# Mutational analysis of a minibinder against a Tranquillimonas rosea Hpt domain protein

The target was an Hpt domain-containing protein from Tranquillimonas rosea, possibly a single domain of it. The site was a largely helical surface on which acidic side chains accompanied several hydrophobic ones. All structures and binding outcomes were computed, and nothing was measured.

Target sequence: MNRASSQAQFDGQVSAIRDQFLAGLPDRILEMEALCVALRRAPDRGRIDQLGMHLHKIAGIAGSLGYARLGETARRADATVSQAPAEASAAALWHEIEAQVEQCLDDMEDALDALDRSA

Starting binder, a 64-residue minibinder: MSEPEGKMLSRFPRLIPGGERQVARAEEEVRRAGGPMPPLERKLREAREALVRIKIRVKEILAA

The binder faced the site with its first and second helices. Each step mutated the working design, the best found up to that point, and was compared with it.

## 1. Phe12Asn + Gln22Met

The Phe12Asn + Gln22Met variant's predicted affinity was far lower than that of the starting design. Binder Phe12 had rested against target Glu33, and binder Gln22 had hydrogen-bonded to target Asp116. Asparagine offers less surface and methionine cannot donate that bond, so either could have mattered. The variant could not be placed reliably.

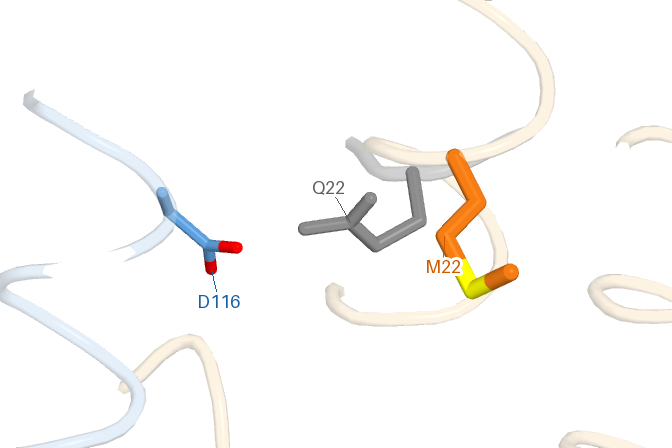
Gln22Met near target Asp116, with the variant laid onto the earlier pose (old side chain gray, new one orange, target residues blue). In every panel, a dashed line is a polar contact in that particular model; a bond that most other predictions lack is treated as absent in the text.

## 2. Pro13Ala + Pro36Gly

With Pro13Ala + Pro36Gly in place, predicted binding rose sharply, and this became the working design. Neither position touched the target consistently, before or after. Elsewhere, binder Pro4 met target Arg40, Met8 met target Glu33, and Lys7 paired with target Asp106, while Arg21 lost target Asp113. Removing proline may have regularized the first helix, or glycine may have relaxed the loop.

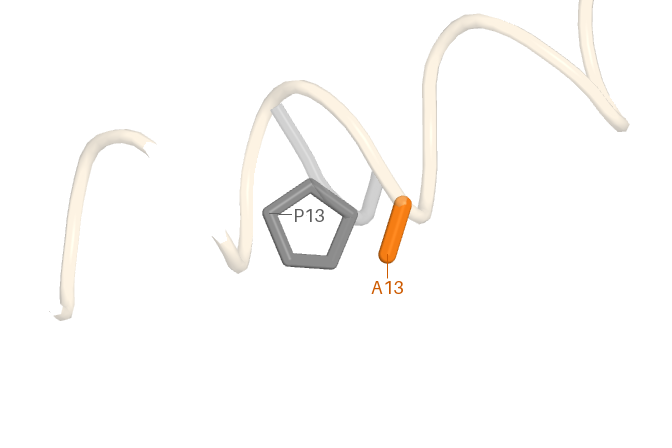
Pro13Ala, with no target residue close enough to be drawn.

## 3. Arg57Phe + Ile61Glu

Swapped into the working design, Arg57Phe + Ile61Glu greatly impaired predicted binding. Both binder residues had covered target Leu30, with Arg57 also pairing with target Glu31 and Ile61 reaching target Ala34. No dependable complex emerged. Losing the ion pair and placing a carboxylate on a hydrophobic patch were both plausible costs.

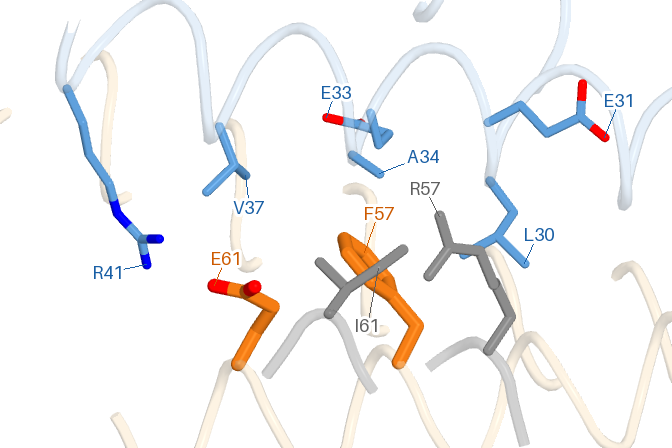
Arg57Phe and Ile61Glu near target Leu30, Glu31 and Ala34.

## 4. Lys7Asn + Arg57Asn + Ile61Leu

The computed verdict on Lys7Asn + Arg57Asn + Ile61Leu was much weaker binding. Binder position 7 gave up its salt bridge to target Asp106 and only grazed target Glu102. Asn57 retained target Leu30 but not Glu31, and Leu61 retained target Ala34 but not Leu30. The short, neutral asparagines probably could not replace long cations, although the leucine may also have contributed.

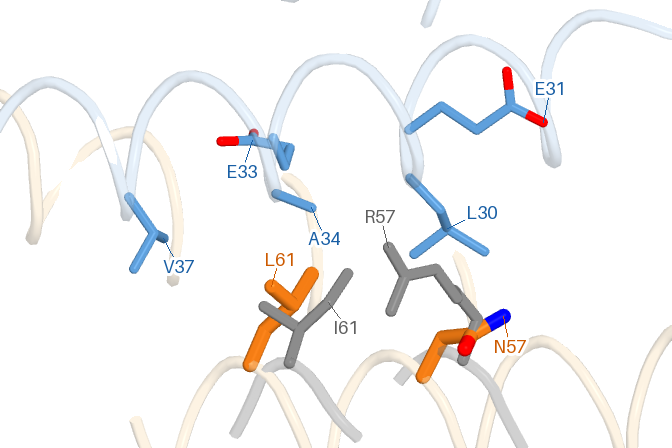
Ile61Leu and Arg57Asn near target Leu30, Glu31 and Ala34.

## 5. Lys7Arg + Gly18Met + Val58Ser

For the Lys7Arg + Gly18Met + Val58Ser variant, predicted affinity improved, and it became the working design. Binder Gly18 had hardly reached target Asp116, whereas methionine lay across target Leu112, Asp113 and Asp116. Position 7 switched its salt bridge from target Asp106 to Glu102, position 58 stayed marginal to target Leu30, and binder Leu15 lost target Pro26. Filling the space beside glycine was a plausible benefit, but no mutation was tested alone.

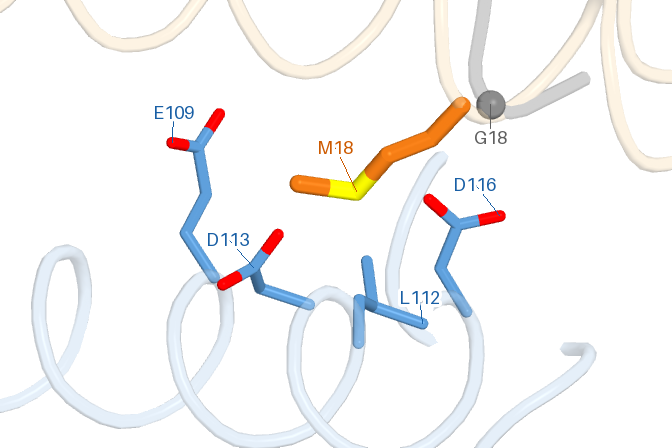
Gly18Met near target Glu109, Leu112, Asp113 and Asp116.

## 6. Arg11Leu + Ile54Phe

In the model, Arg11Leu + Ile54Phe left the binder far worse at binding, with no trustworthy placement. Binder Arg11 had formed salt bridges with target Glu33, Glu102 and Asp106 while lying against Leu105 and Glu109. Leucine could supply the nonpolar surface but none of the charge. The bulkier Phe54 may also have disturbed the fit that isoleucine had with target Pro26 and Leu30.

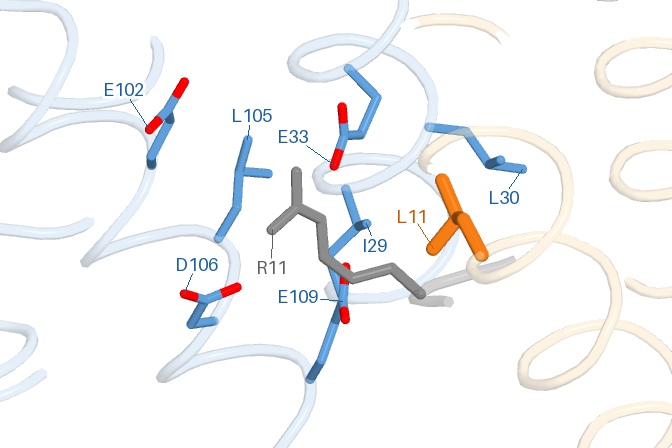
Arg11Leu among target Glu33, Glu102, Leu105, Asp106 and Glu109.

## 7. Arg7Asn + Arg14Tyr + Arg57Ala

The Arg7Asn + Arg14Tyr + Arg57Ala variant's predicted affinity was far below that of the working design. Binder Arg7 had paired with target Glu102, Arg14 with target Glu109, Asp110 and Asp113, and Arg57 with target Glu31. The variant's position was left uncertain. Stripping so much positive charge from a face opposite an acidic surface was the likely cause.

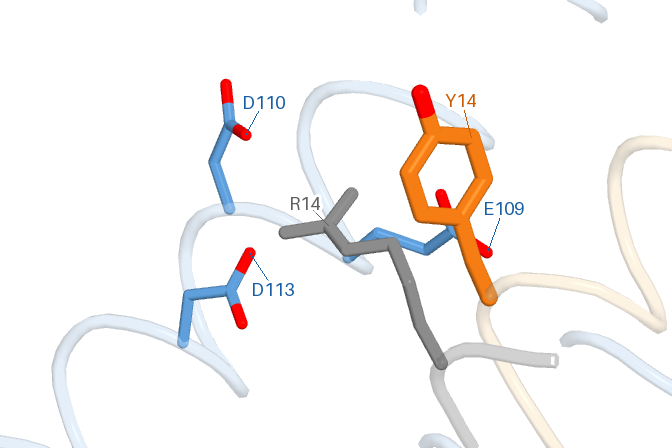
Arg14Tyr near target Glu109, Asp110 and Asp113.

## 8. Arg14Tyr + Met18Arg

With Arg14Tyr + Met18Arg in place, predicted binding stayed about level, and the working design was kept. Binder Tyr14 replaced arginine's salt bridges with packing against target Glu109, Leu112 and Asp113, plus hydrogen bonds to the Asp113 backbone and to Asp116. Arg18 kept target Leu112 and paired with Asp116, which binder Arg21 lost. The gains and losses seemed to balance, suggesting that Tyr14 alone did not explain step 7.

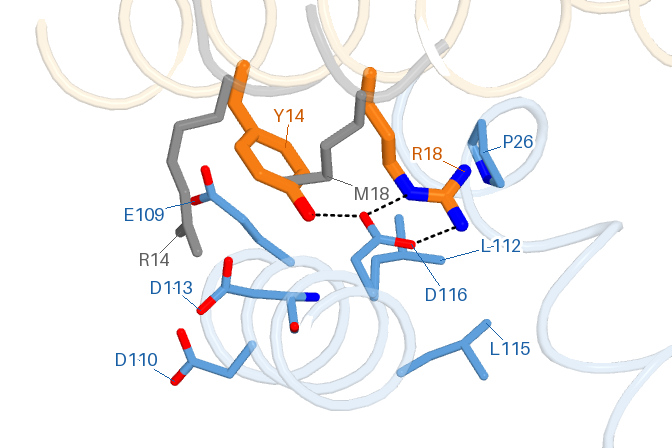
Arg14Tyr and Met18Arg near target Glu109, Leu112, Asp113 and Asp116.

## 9. Arg11Asp + Ile61Phe

Introduced into the working design, Arg11Asp + Ile61Phe severely impaired predicted binding. Binder position 11 lost its salt bridges and now held a negative charge close to target Glu33 and Glu109. Phe61 did not maintain isoleucine's contacts with target Leu30 and Ala34. The binder shifted, its Arg7 pairing with target Glu33 as its Phe12 left that residue. Repulsion probably contributed, along with the lost packing.

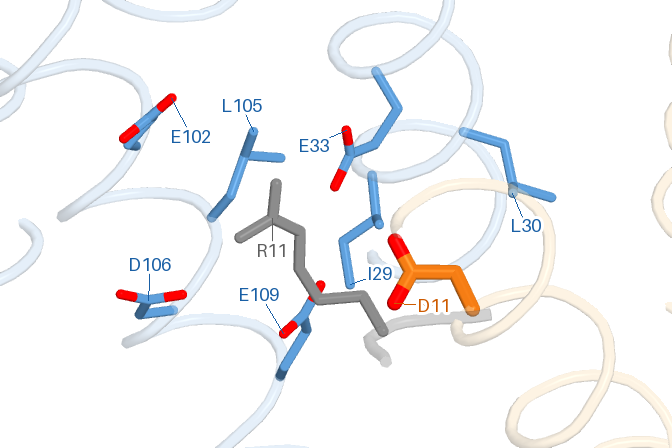
Arg11Asp among target Glu33, Glu102, Asp106 and Glu109.

## 10. Met18Arg + Arg53Glu + Ile54Phe

The computed verdict on Met18Arg + Arg53Glu + Ile54Phe was weaker binding. Binder Arg18 again traded contact with target Asp113 for a salt bridge to Asp116, and Phe54 preserved the contacts with target Pro26 and Leu30. Glu53 lost arginine's salt bridge to target Asp27, and binder Arg14 lost target Asp110. Charge reversal at position 53 was a reasonable suspect, though it was not isolated.

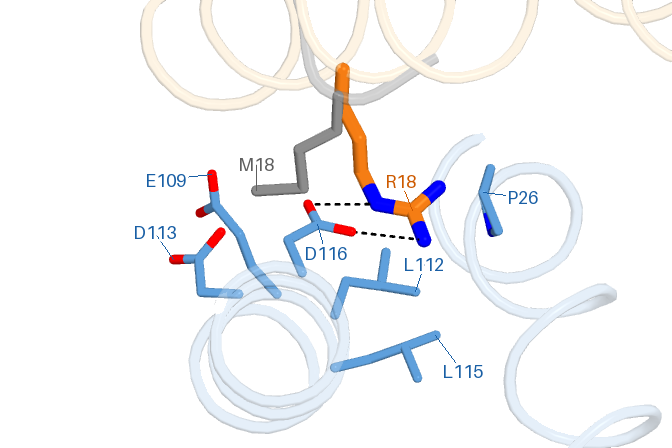
Met18Arg near target Leu112, Asp113 and Asp116.

## 11. Arg7Lys + Arg21Lys

For the Arg7Lys + Arg21Lys variant, predicted affinity declined. Binder position 7 returned from target Glu102 to Asp106, and Lys21 kept both the packing and the salt bridge with target Asp116. Binder Arg14 and Arg25 lost their pairings with target Asp110 and Asp116, respectively, while Arg11 gained one with target Glu109. Charge was conserved, so arginine's longer reach and broader hydrogen bonding may have mattered.

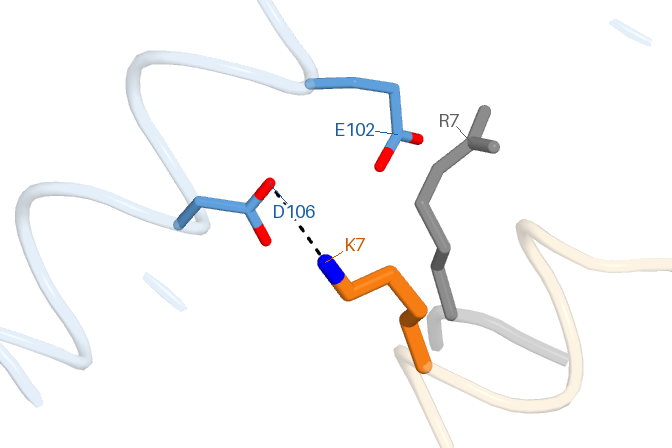
Arg7Lys near target Glu102 and Asp106.

## 12. Arg53Tyr + Ser58Asn

In the model, Arg53Tyr + Ser58Asn left the binder much poorer at binding, and no reliable arrangement was found. Binder Arg53 had paired with target Asp27, whereas Ser58 had only brushed target Leu30. As in step 10, removing the cation at position 53 accompanied a decline, although an effect of Asn58 could not be excluded.

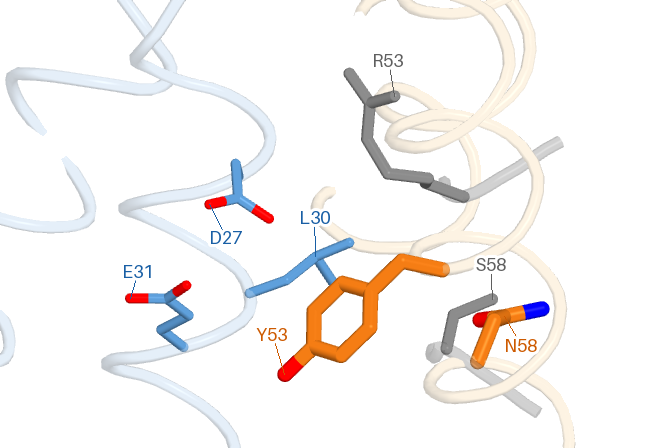
Arg53Tyr and Ser58Asn near target Asp27, Leu30 and Glu31.

## 13. Arg14Lys + Ile54Val

The Arg14Lys + Ile54Val variant's predicted affinity was about the same as that of the working design, which was retained. Binder Lys14 kept the salt bridges to target Glu109 and Asp113 but not Asp110. The smaller Val54 held target Leu30 and released Pro26, which binder Leu15 took up in place of target Ile29. Binder Arg11 also paired with target Glu109, so neighbours may have compensated for both conservative mutations.

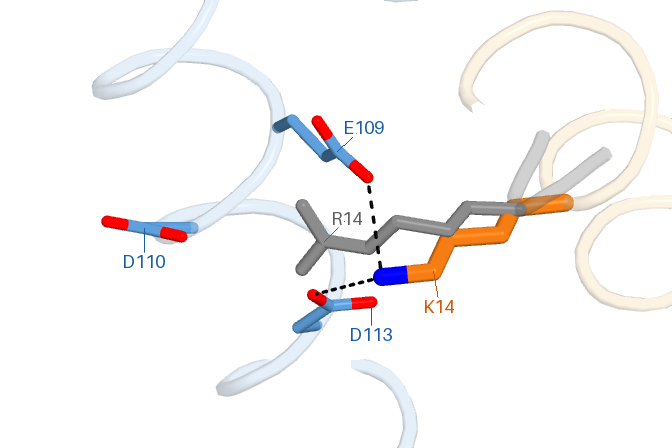
Arg14Lys near target Glu109, Asp110 and Asp113.

## 14. Phe12Tyr + Arg14Tyr + Arg21Lys

With Phe12Tyr + Arg14Tyr + Arg21Lys in place, predicted binding fell steeply, and the complex could not be modelled with confidence. Binder Phe12 had lain against target Leu30 and Glu33, where an added hydroxyl might fit poorly. Tyr14 removed the cation facing target Glu109, Asp110 and Asp113, this time without Arg18 to offset it. Lys21, opposite target Asp116, had also featured in the decline of step 11.

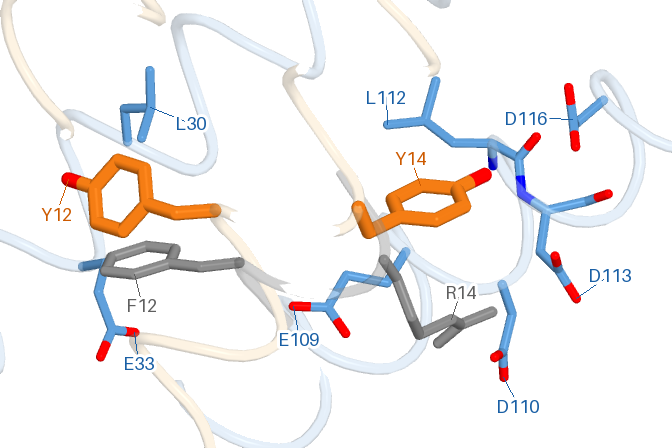
Arg14Tyr and Phe12Tyr near target Leu30, Glu33, Glu109, Asp110 and Asp113.

## 15. Pro4Lys + Arg11Glu + Arg14Lys

Swapped into the working design, Pro4Lys + Arg11Glu + Arg14Lys greatly weakened predicted binding and gave no credible docked structure. Binder Pro4 had touched target Arg40, which lysine might repel. Glu11 put an acid where arginine had paired with target Glu33, Glu102 and Asp106. Since Lys14 had been tolerated in step 13, the other mutations were likelier causes.

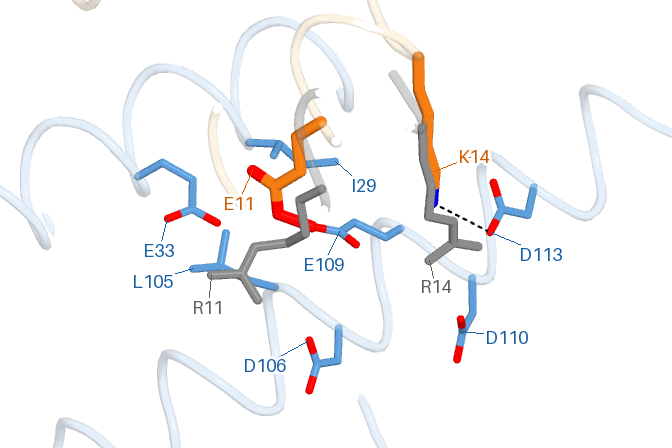
Arg11Glu and Arg14Lys near target Glu33, Asp106, Glu109, Asp110 and Asp113.

## 16. Arg7Met + Arg11Asp + Met18Glu

The computed verdict on Arg7Met + Arg11Asp + Met18Glu was far weaker binding, with the binder's placement unresolved. The mutations removed the binder cations that had served target Glu33, Glu102 and Asp106. They also introduced acids, at position 11 and where Met18 had covered target Leu112, Asp113 and Asp116. Repulsion along the acidic surface was a likely explanation.

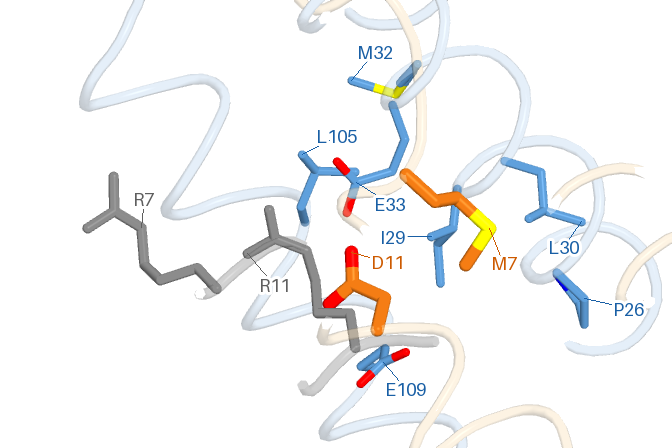
Arg11Asp and Arg7Met, with the variant laid onto the earlier pose, near target Glu33, Leu105 and Glu109.

## 17. Leu15Met + Met18Ile

For the Leu15Met + Met18Ile variant, predicted affinity dropped markedly, and no convincing complex formed in the model. Binder Leu15 had fitted against target Ile29, Leu30 and Glu109, and Met18 against target Leu112, Asp113 and Asp116. Both replacements were hydrophobic, so shape may have mattered, for example through isoleucine's shorter reach and branching near the backbone. The contacts did not settle the cause.

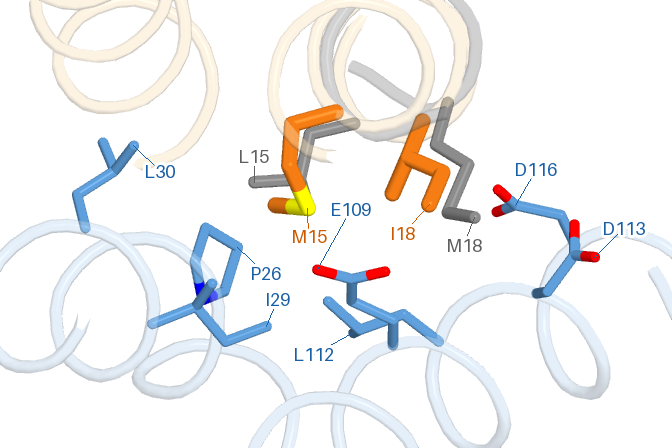
Leu15Met and Met18Ile near target Ile29, Leu30, Leu112, Asp113 and Asp116.

## Final design and preferences of the target

The best design was that of step 5, carrying Lys7Arg + Pro13Ala + Gly18Met + Pro36Gly + Val58Ser. Its interface was modelled with confidence, and its predicted binding was far better than that of the start.

Final sequence: MSEPEGRMLSRFARLIPMGERQVARAEEEVRRAGGGMPPLERKLREAREALVRIKIRSKEILAA

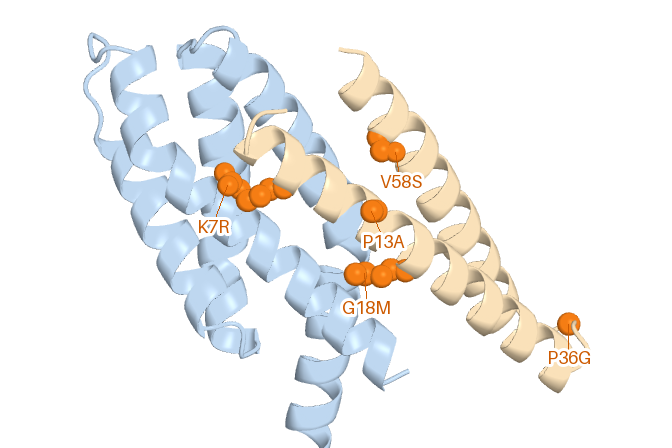
The whole final complex, with the target pale blue, the binder pale orange and side chains that differ from the start as orange spheres.

Because mutations always came in groups, preferences at single positions remained inferences. The predictions favored long cations facing the target's acids. Binder Arg11, between target Glu33, Glu102 and Asp106, appeared central, as every variant replacing it fared far worse. Binder Arg7 served target Glu102, Arg21 and Arg25 served target Asp116, and Arg53 and Arg57 served target Asp27 and Glu31. Position 14 was more permissive, accepting lysine alongside Val54 or tyrosine alongside Arg18.

The predictions also favored well-fitted hydrophobic side chains: binder Phe12, Leu15, Ile61 and isoleucine or valine at 54 around target Leu30, and a long residue such as Met18 over target Leu112. Away from the contacts, they favored Ala13 and Gly36 together over prolines. They disfavored acids on the binding face, neutral replacements at binder positions 7, 11, 53 and 57, and changes of shape at 12, 15 and 61, even apparently conservative ones.